The site on desulfoferrodoxin poses an awkward chemical problem. It is built mostly from loops, where exposed leucines and alanines lie among histidines, backbone polar groups and charges of both signs. A binder has to cover the greasy patches without leaving the polar groups beside them stripped of water and unpartnered.

Target sequence: MLFYRCSRCGNFITFLTEKTAVTPVCCGETMTELTANTTDAAQEKHVPVLERSGNTVTVRVGSAAHPMLDAHYIRFIILETNKGYQKRDLKPNEAPCAVFALAEGEEPTAAYEYCNLHGLWRAEL

Starting binder, a helical miniprotein of 86 residues: NDEELFERMMSIIEDVGDEVFGGVSKKEKEEFRKFLREEFNTVRRIMENQPITFEQFRAMQREIFEMAKEKGGVPAYYKIMKDMLR

Backbone model:
Amino acid sequence: MLFYRCSRCGNFITFLTEKTAVTPVCCGETMTELTANTTDAAQEKHVPVLERSGNTVTVRVGSAAHPMLDAHYIRFIILETNKGYQKRDLKPNEAPCAVFALAEGEEPTAAYEYCNLHGLWRAEL
Amino acid sequence: NDEELFERMMSIIEDVGDEVFGGVSKKEKEEFRKFLREEFNTVRRIMENQPITFEQFRAMQREIFEMAKEKGGVPAYYKIMKDMLR
């Protein structure tokens, strides 16, 4: 998946279909692609951990539980699959975790998480 | 510029500290300034990577100061801030 962000207003997008050669503009500037796993922050709190049990995938953020404070929390978790993706929004005071059900023929491939301070993080299965 | 950013952030920290604790000493304000000076590069990098308004920064500082008030006062503020910056 491709993720883009406005450095001015914080608009955050992905493309529902393949991106064209044109990069969107927001607040008078070309939006910036977010590259996963590139911020200088604690890896053990941010790299998502995926665990499959039957038709259920649990994604925890991370091997050490990330804080879920208003000032510092995981905004969402995405499970990427061969059929698309599933997204779970998280709020402060929730566990830094999401549980996903797999449809028949749906195979999990990766997970993303987004920290409001430390950016985008990804792990593959 | 970096010095304007630093002074604006310091003004917010001092105001919120005064609001939450009902007053903060001149010595404590000097220590907040020392702390922010030491951590300034990390804070600036976070703000450049994630667009945080000064209003959002104020709300964040209020949450941290209120947690600190419950957990041991001014010394706890520094522990909470250091953890947040990682």

All the complexes here are models, and every binding outcome is a prediction drawn from them, with nothing measured. Mutations are always in the binder. Each mutant is built from and compared with the reference, the best design so far, which is initially the starting binder.

Q: Would P51T/E63Y/M84Y tighten or loosen the grip on the target?

A: Loosen it greatly, the prediction says. In the reference, the binder's loop residue Pro51 rests against target Ser7 and Arg8, Glu63 in helix 3 hydrogen-bonds to the backbone of target Asp70 and Ala71, and Met84 in helix 4 nestles among target Ala71, His72 and Leu117. The mutant cannot be placed reliably, so the damage cannot be traced to any one mutation.

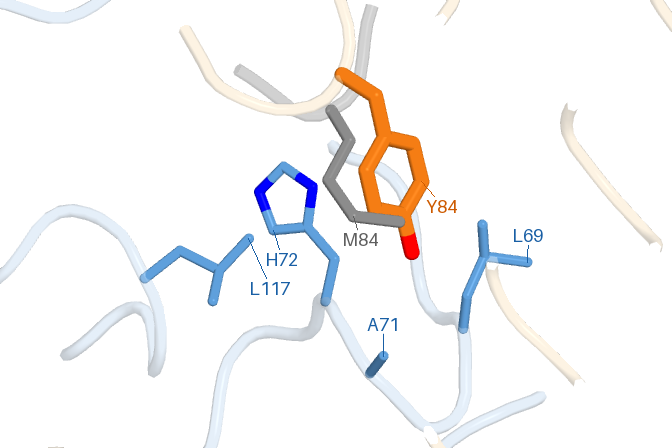
M84Y near target Leu69, Ala71, His72 and Leu117, with the old side chain gray, the new one orange and target residues blue. Only one of the repeated predictions is pictured each time, with dashes for its possible hydrogen bonds; the text counts only contacts that most of the models share.

Q: How does Q50D/P51T affect recognition of the target?

A: Predicted recognition suffers. Binder Gln50, in helix 2, hydrogen-bonds to target Arg5 and Tyr114 and lies against Asn116 and Leu117. The shorter, charged Asp50 keeps these partners, though it bonds to Arg5 through its backbone. Thr51 adds hydrogen bonds to target Arg5 and the Cys6 backbone. The contacts alone do not explain the loss.

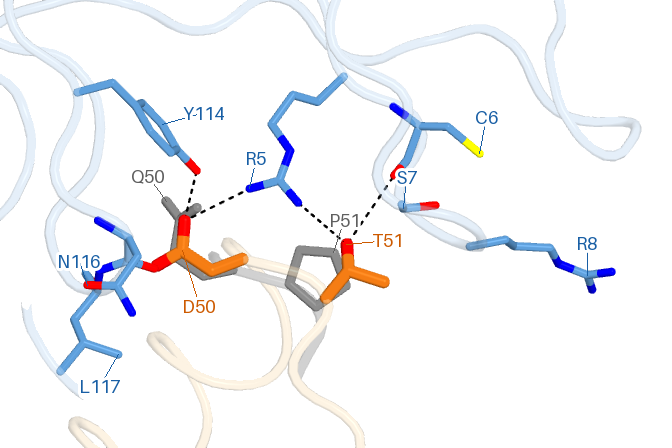
Q50D/P51T beside target Arg5, Cys6, Ser7, Arg8 and Tyr114.

Q: Before R45K/Q50M/D83K goes on an order sheet, does it hurt binding?

A: Yes, predicted binding suffers badly, and no dependable complex emerges. Binder Arg45, in helix 2, only grazes target Asp40. Methionine cannot make the side-chain hydrogen bonds of Gln50, and D83K in helix 4 puts a positive charge where the binder's backbone bonds to target Lys45. Either of those changes could plausibly contribute.

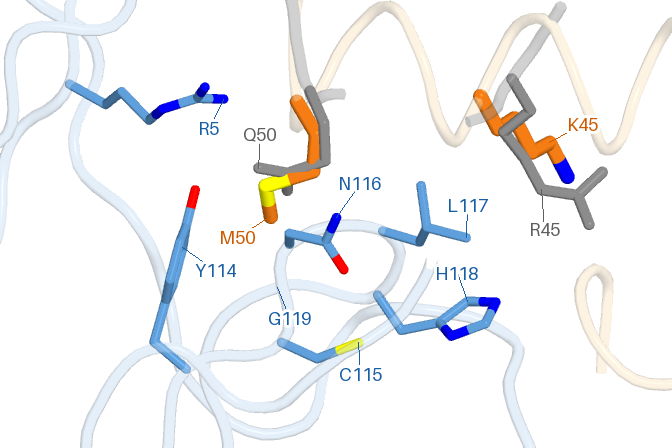
R45K/Q50M with target Arg5, Tyr114, Asn116 and Leu117.

Q: Does M60V/E63N/R86M tend to improve or spoil binding?

A: It is predicted to spoil it severely. In the reference, Met60 in helix 3 covers target Ala71, Glu63 bonds to the same loop, and the terminal Arg86 pairs backbone to backbone with target Ala42. Valine and asparagine are shorter and may fail to reach that loop, but the mutant's position is too uncertain to check.

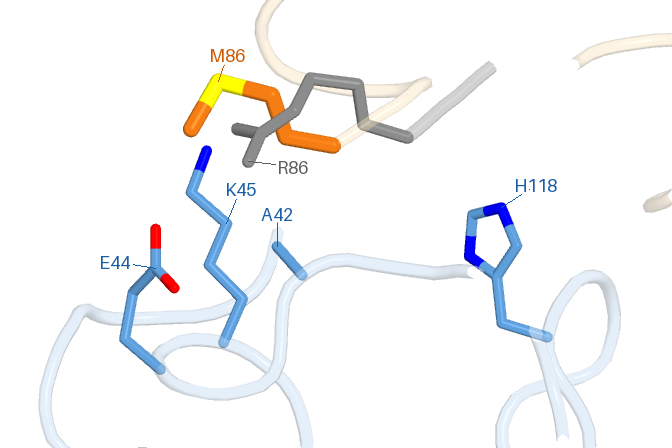
R86M near target Ala42, Glu44, Lys45 and His118.

Q: What is the best estimate for E63W/M67F: does it strengthen, weaken or preserve binding?

A: It weakens it sharply, by this estimate. Binder Glu63 and Met67 both lean on target Leu69 from helix 3. Aromatic rings might seem good company for a leucine, and losing Glu63 removes a negative charge near target Asp70. Yet the model settles on no clear arrangement, perhaps because tryptophan cannot accept backbone hydrogen bonds as the carboxylate does.

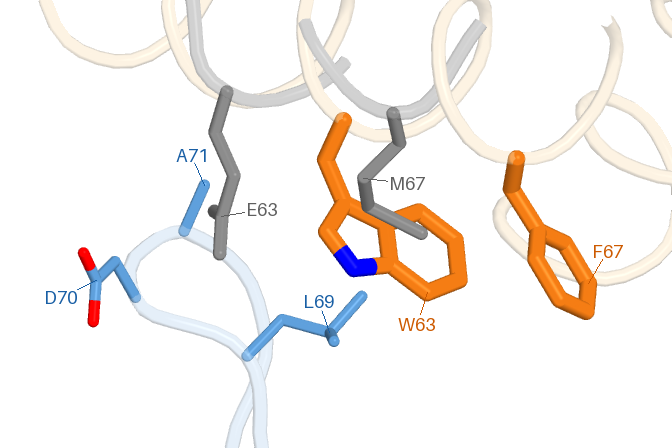
E63W/M67F facing target Leu69, Asp70 and Ala71.

Q: Is R45Y/M60K/M67P likely to hurt the interaction?

A: Yes, it is expected to hurt a great deal, and the binder's placement becomes unreliable. Arg45 has little contact to lose, but M60K brings a charge to the nonpolar contact with target Ala71. M67P replaces a partner of target Leu69 with proline, which lacks a backbone NH and may distort helix 3.

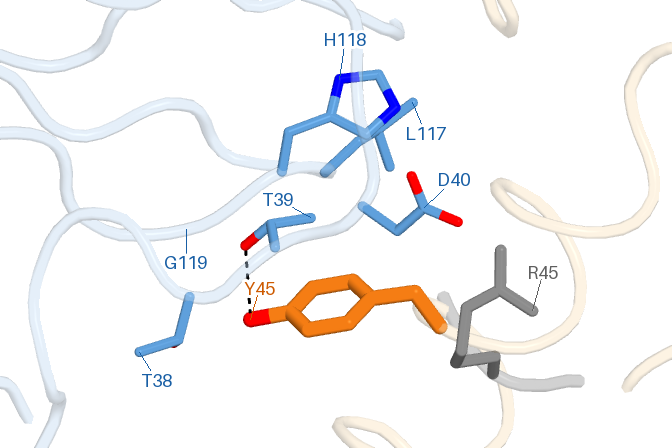
R45Y near target Thr38, Thr39, Asp40 and Leu117.

Q: Would I46M/Q50N tighten or loosen the grip?

A: Loosen it, according to the model. Binder Ile46 and Gln50 sit a turn apart on helix 2, both against target Leu117. Methionine is floppier than isoleucine, and asparagine holds its amide one carbon closer to the backbone, possibly short of target Tyr114. With no trustworthy complex, these remain guesses.

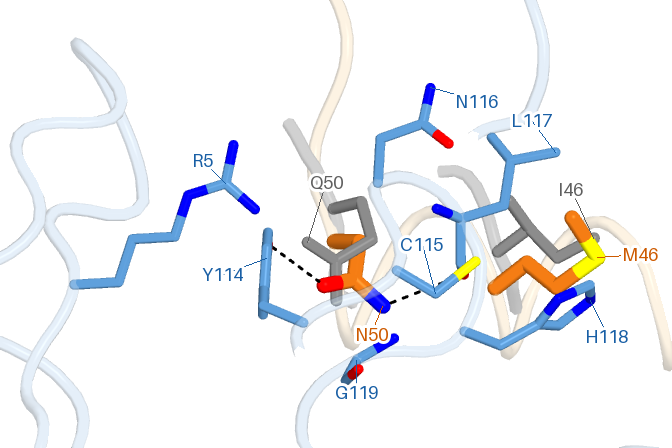
I46M/Q50N with target Arg5, Tyr114, Asn116 and Leu117.

Q: What does E63R/M84F do to recognition?

A: Recognition is predicted to suffer heavily. Binder Arg63 might be expected to pair with target Asp70, but it gives up the carboxylate that bonds to that loop's backbone. Phe84 meanwhile puts a rigid ring where methionine fits among target Ala71, His72 and Leu117. The mutant docks in no convincing way, and the two effects cannot be separated.

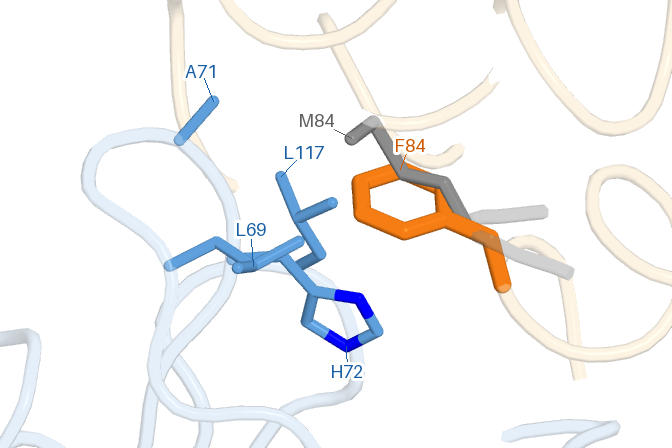
M84F among target Leu69, Ala71, His72 and Leu117.

Q: Would ordering R45S/P51G mean giving up some binding?

A: No, it actually helps predicted binding, and by a wide margin. Binder Ser45 loses arginine's faint contact with target Asp40, and Gly51 only brushes target Ser7, where proline meets both Ser7 and Arg8. However, binder Gln50 now bonds to target Arg5 through its backbone. Glycine's flexibility may let the end of helix 2 settle better, though neither mutation is tested alone. This mutant becomes the reference, and both mutations carry forward.

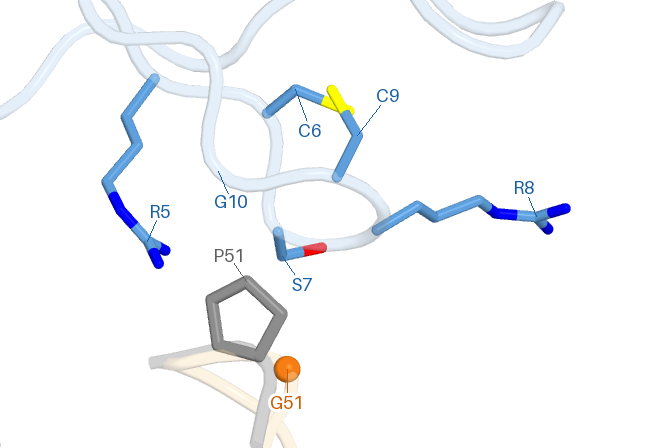
P51G beside target Arg5, Ser7 and Arg8.

Q: Does Q50M/D83N tend to improve or spoil binding?

A: In the model, it tends to spoil it. Binder Met50 keeps the backbone bond to target Arg5 and adds contact with His118, but loses the hydrogen bond to Tyr114. Binder Asp83 forms a salt bridge with target Lys45 in the reference, which Asn83 reduces to a neutral hydrogen bond. Binder Arg86 also lies less closely against target Ala42. The lost polar pairings are a reasonable explanation.

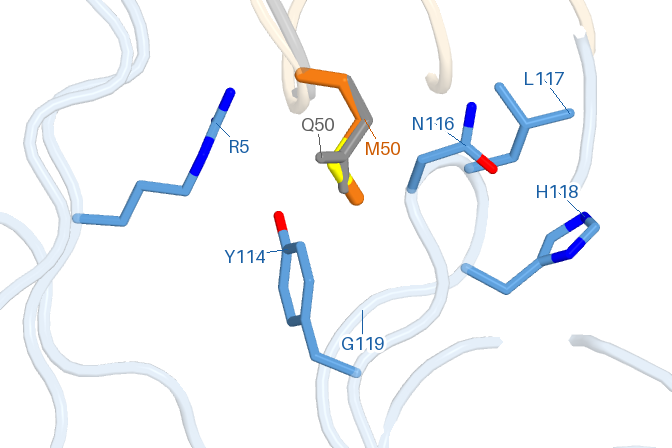
Q50M with target Arg5, Tyr114, Leu117 and His118.

Q: Is I46R/M67W/M84F estimated to strengthen, weaken or preserve binding?

A: It weakens it drastically, by this estimate. All three binder positions make nonpolar contacts: Ile46 and Met84 with target Leu117, and Met67 with target Leu69. A charge beside Leu117 may be costly, and two new rings may be hard to fit, but the modelled complex is too doubtful to tell.

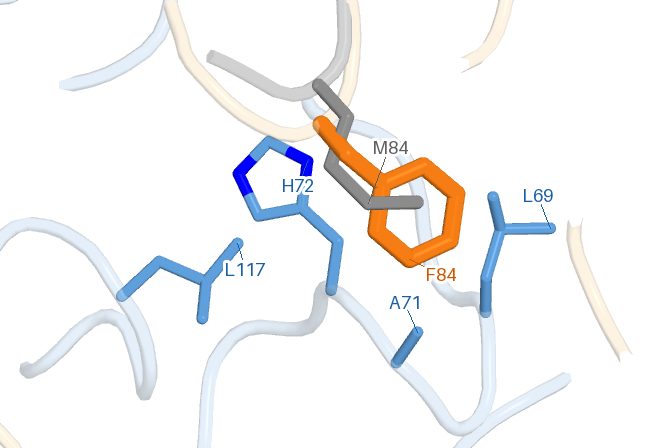
M84F, laid onto the reference's pose, near target Leu69, Ala71, His72 and Leu117.

Q: Is I46M/K79P/M84W likely to harm the interaction?

A: Yes, the predicted harm is large. Binder Met46 still meets target Leu117. Trp84 trades Leu117 for Leu69, stays against Ala71 and His72, and bonds through its backbone to target His118. Binder Gln50 slips off target Asn116. Position 79 has no lasting contact before or after, but a proline there could disrupt helix 4, which carries Asp83 and Trp84.

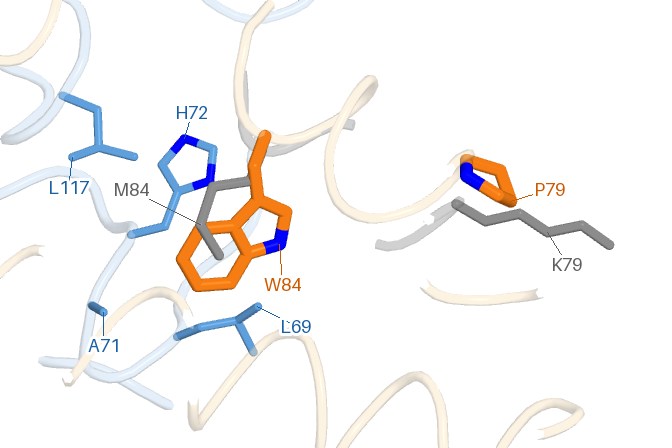
K79P/M84W with target Leu69, Ala71, His72 and Leu117.

Q: Would E48N/G51W/M84L make the grip tighter or looser?

A: Much looser, by prediction. In helix 2, Asn48 loses glutamate's slight touch on target Ser7. Leu84 keeps target His72 and Leu117 but misses Ala71. Trp51 spreads over target Arg5, Ser7, Thr32 and Leu34, yet the backbone bond from binder Gln50 to Arg5 disappears. This fits the idea that glycine permits a backbone arrangement worth more than the added surface.

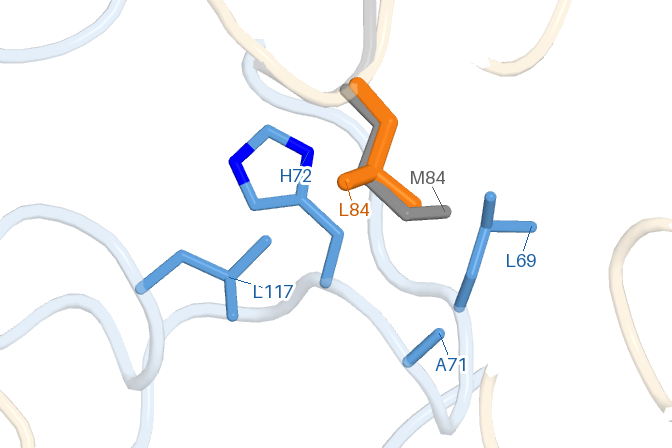
M84L among target Leu69, Ala71, His72 and Leu117.

Q: How does I46R/D83N change recognition of the target?

A: Predicted recognition falls steeply, and no credible binding mode remains. Arginine replaces the binder's hydrophobic Ile46 against target Leu117, while Asn83 lacks the charge for the salt bridge to target Lys45. The earlier mutant containing D83N loses less and still docks, which casts suspicion on Arg46 without isolating it.

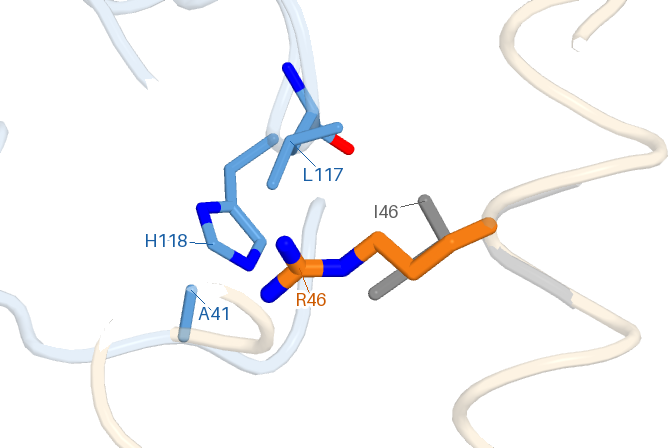
I46R, laid onto the reference's pose, beside target Ala41, Leu117 and His118.

Q: Before I46L/E48M/R86K is ordered, should any loss of binding be expected?

A: Yes, binding suffers in the prediction. Binder Leu46 still lies against target Leu117, and Met48 skims target Ser7 as glutamate does. Lys86 keeps the backbone pairing with target Ala42 but loses arginine's additional close contact there. Such small differences do not clearly account for the result.

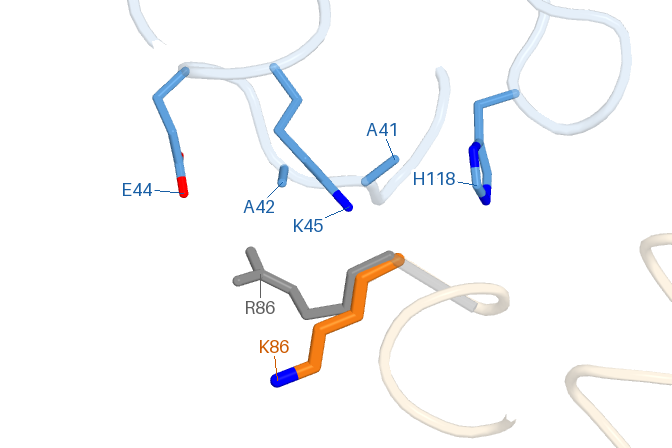
R86K near target Ala41, Ala42, Glu44 and Lys45.

Q: Does V43A/M67V/M84W tend to improve or spoil binding?

A: It tends to improve predicted binding. Position 43, in helix 2, stays off the interface, and Val67 keeps only a light touch on target Leu69. Trp84 leaves target Ala71 and His72, rests on Leu117 and makes a backbone bond to His118. Binder Asp83 gains contact with target Pro67, and its backbone bond moves from Lys45 to His72. Binder Arg86 loses some contact with target Ala42.

Trp84 sits differently here than in the Pro79 mutant, so its value probably depends on its surroundings, and it cannot take sole credit. All three mutations pass into the new reference.

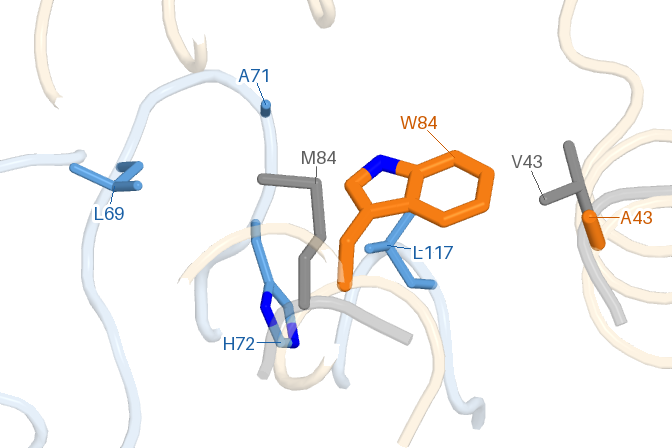
V43A/M84W with target Leu69, Ala71, His72 and Leu117.

Q: By the best estimate, does W84F/R86W strengthen, weaken or preserve binding?

A: It is estimated to weaken it greatly. Binder Phe84 keeps target Leu117 and the backbone bond to His118 while adding Leu69, Ala71 and His72. Trp86 retains the pairing with target Ala42 and reaches Asp40, and binder Met60 gains target Leu117. Only the contact of binder Asp83 with target Pro67 is lost, so the contacts offer little explanation for so large a drop.

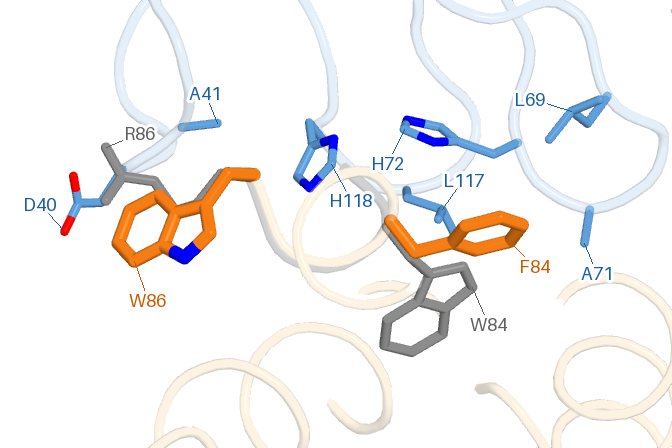
W84F/R86W with target Asp40, Leu69, Ala71, His72, Leu117 and His118.

The best design overall is R45S/P51G combined with V43A/M67V/M84W. Its predicted binding is far better than the starting binder's, and its interface is modelled with confidence.

Final sequence: NDEELFERMMSIIEDVGDEVFGGVSKKEKEEFRKFLREEFNTARSIMENQGITFEQFRAMQREIFEVAKEKGGVPAYYKIMKDWLR

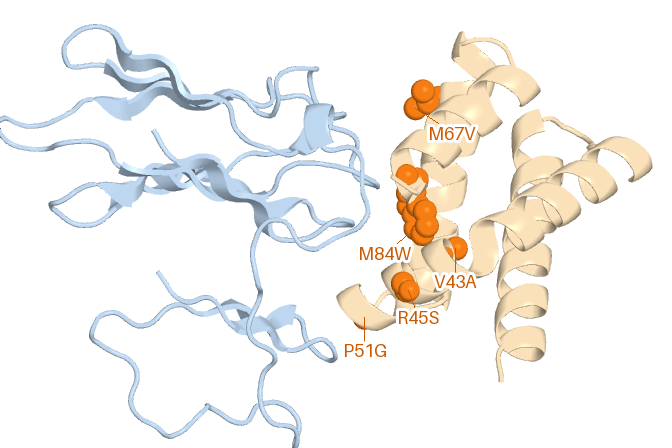
The final complex, with the target pale blue, the binder pale orange and side chains that differ from the start as orange spheres.

The predictions favor a binder that surrounds target Leu117 with uncharged side chains, here Ile46, Gln50 and Trp84, and secures the edges with polar bonds. At binder position 50 they favor glutamine, long and neutral, reaching target Tyr114. Glycine at 51 accompanies backbone bonds from binder Asn49 and Gln50 to target Arg5. On helix 3, they favor nonpolar Met60 over target Ala71, and Glu63 bonding to the backbone of Asp70 and Ala71 despite the nearby like charge. At the binder's C-terminus, they favor acidic Asp83 opposite target Lys45, with the backbone of residues 83 to 86 bonding to target His72, His118 and Ala42. Small residues suffice at binder positions 43, 45 and 67.

The predictions discourage prolines within the binder's helices, positive charges at 46, 60 or 83, replacing Gln50 or Glu63, and bulk at 51. Aromatic rings that simply add contacts are no assurance of a gain. Because every mutant carries several mutations, these preferences are inferred from combinations and remain to be tested by experiment.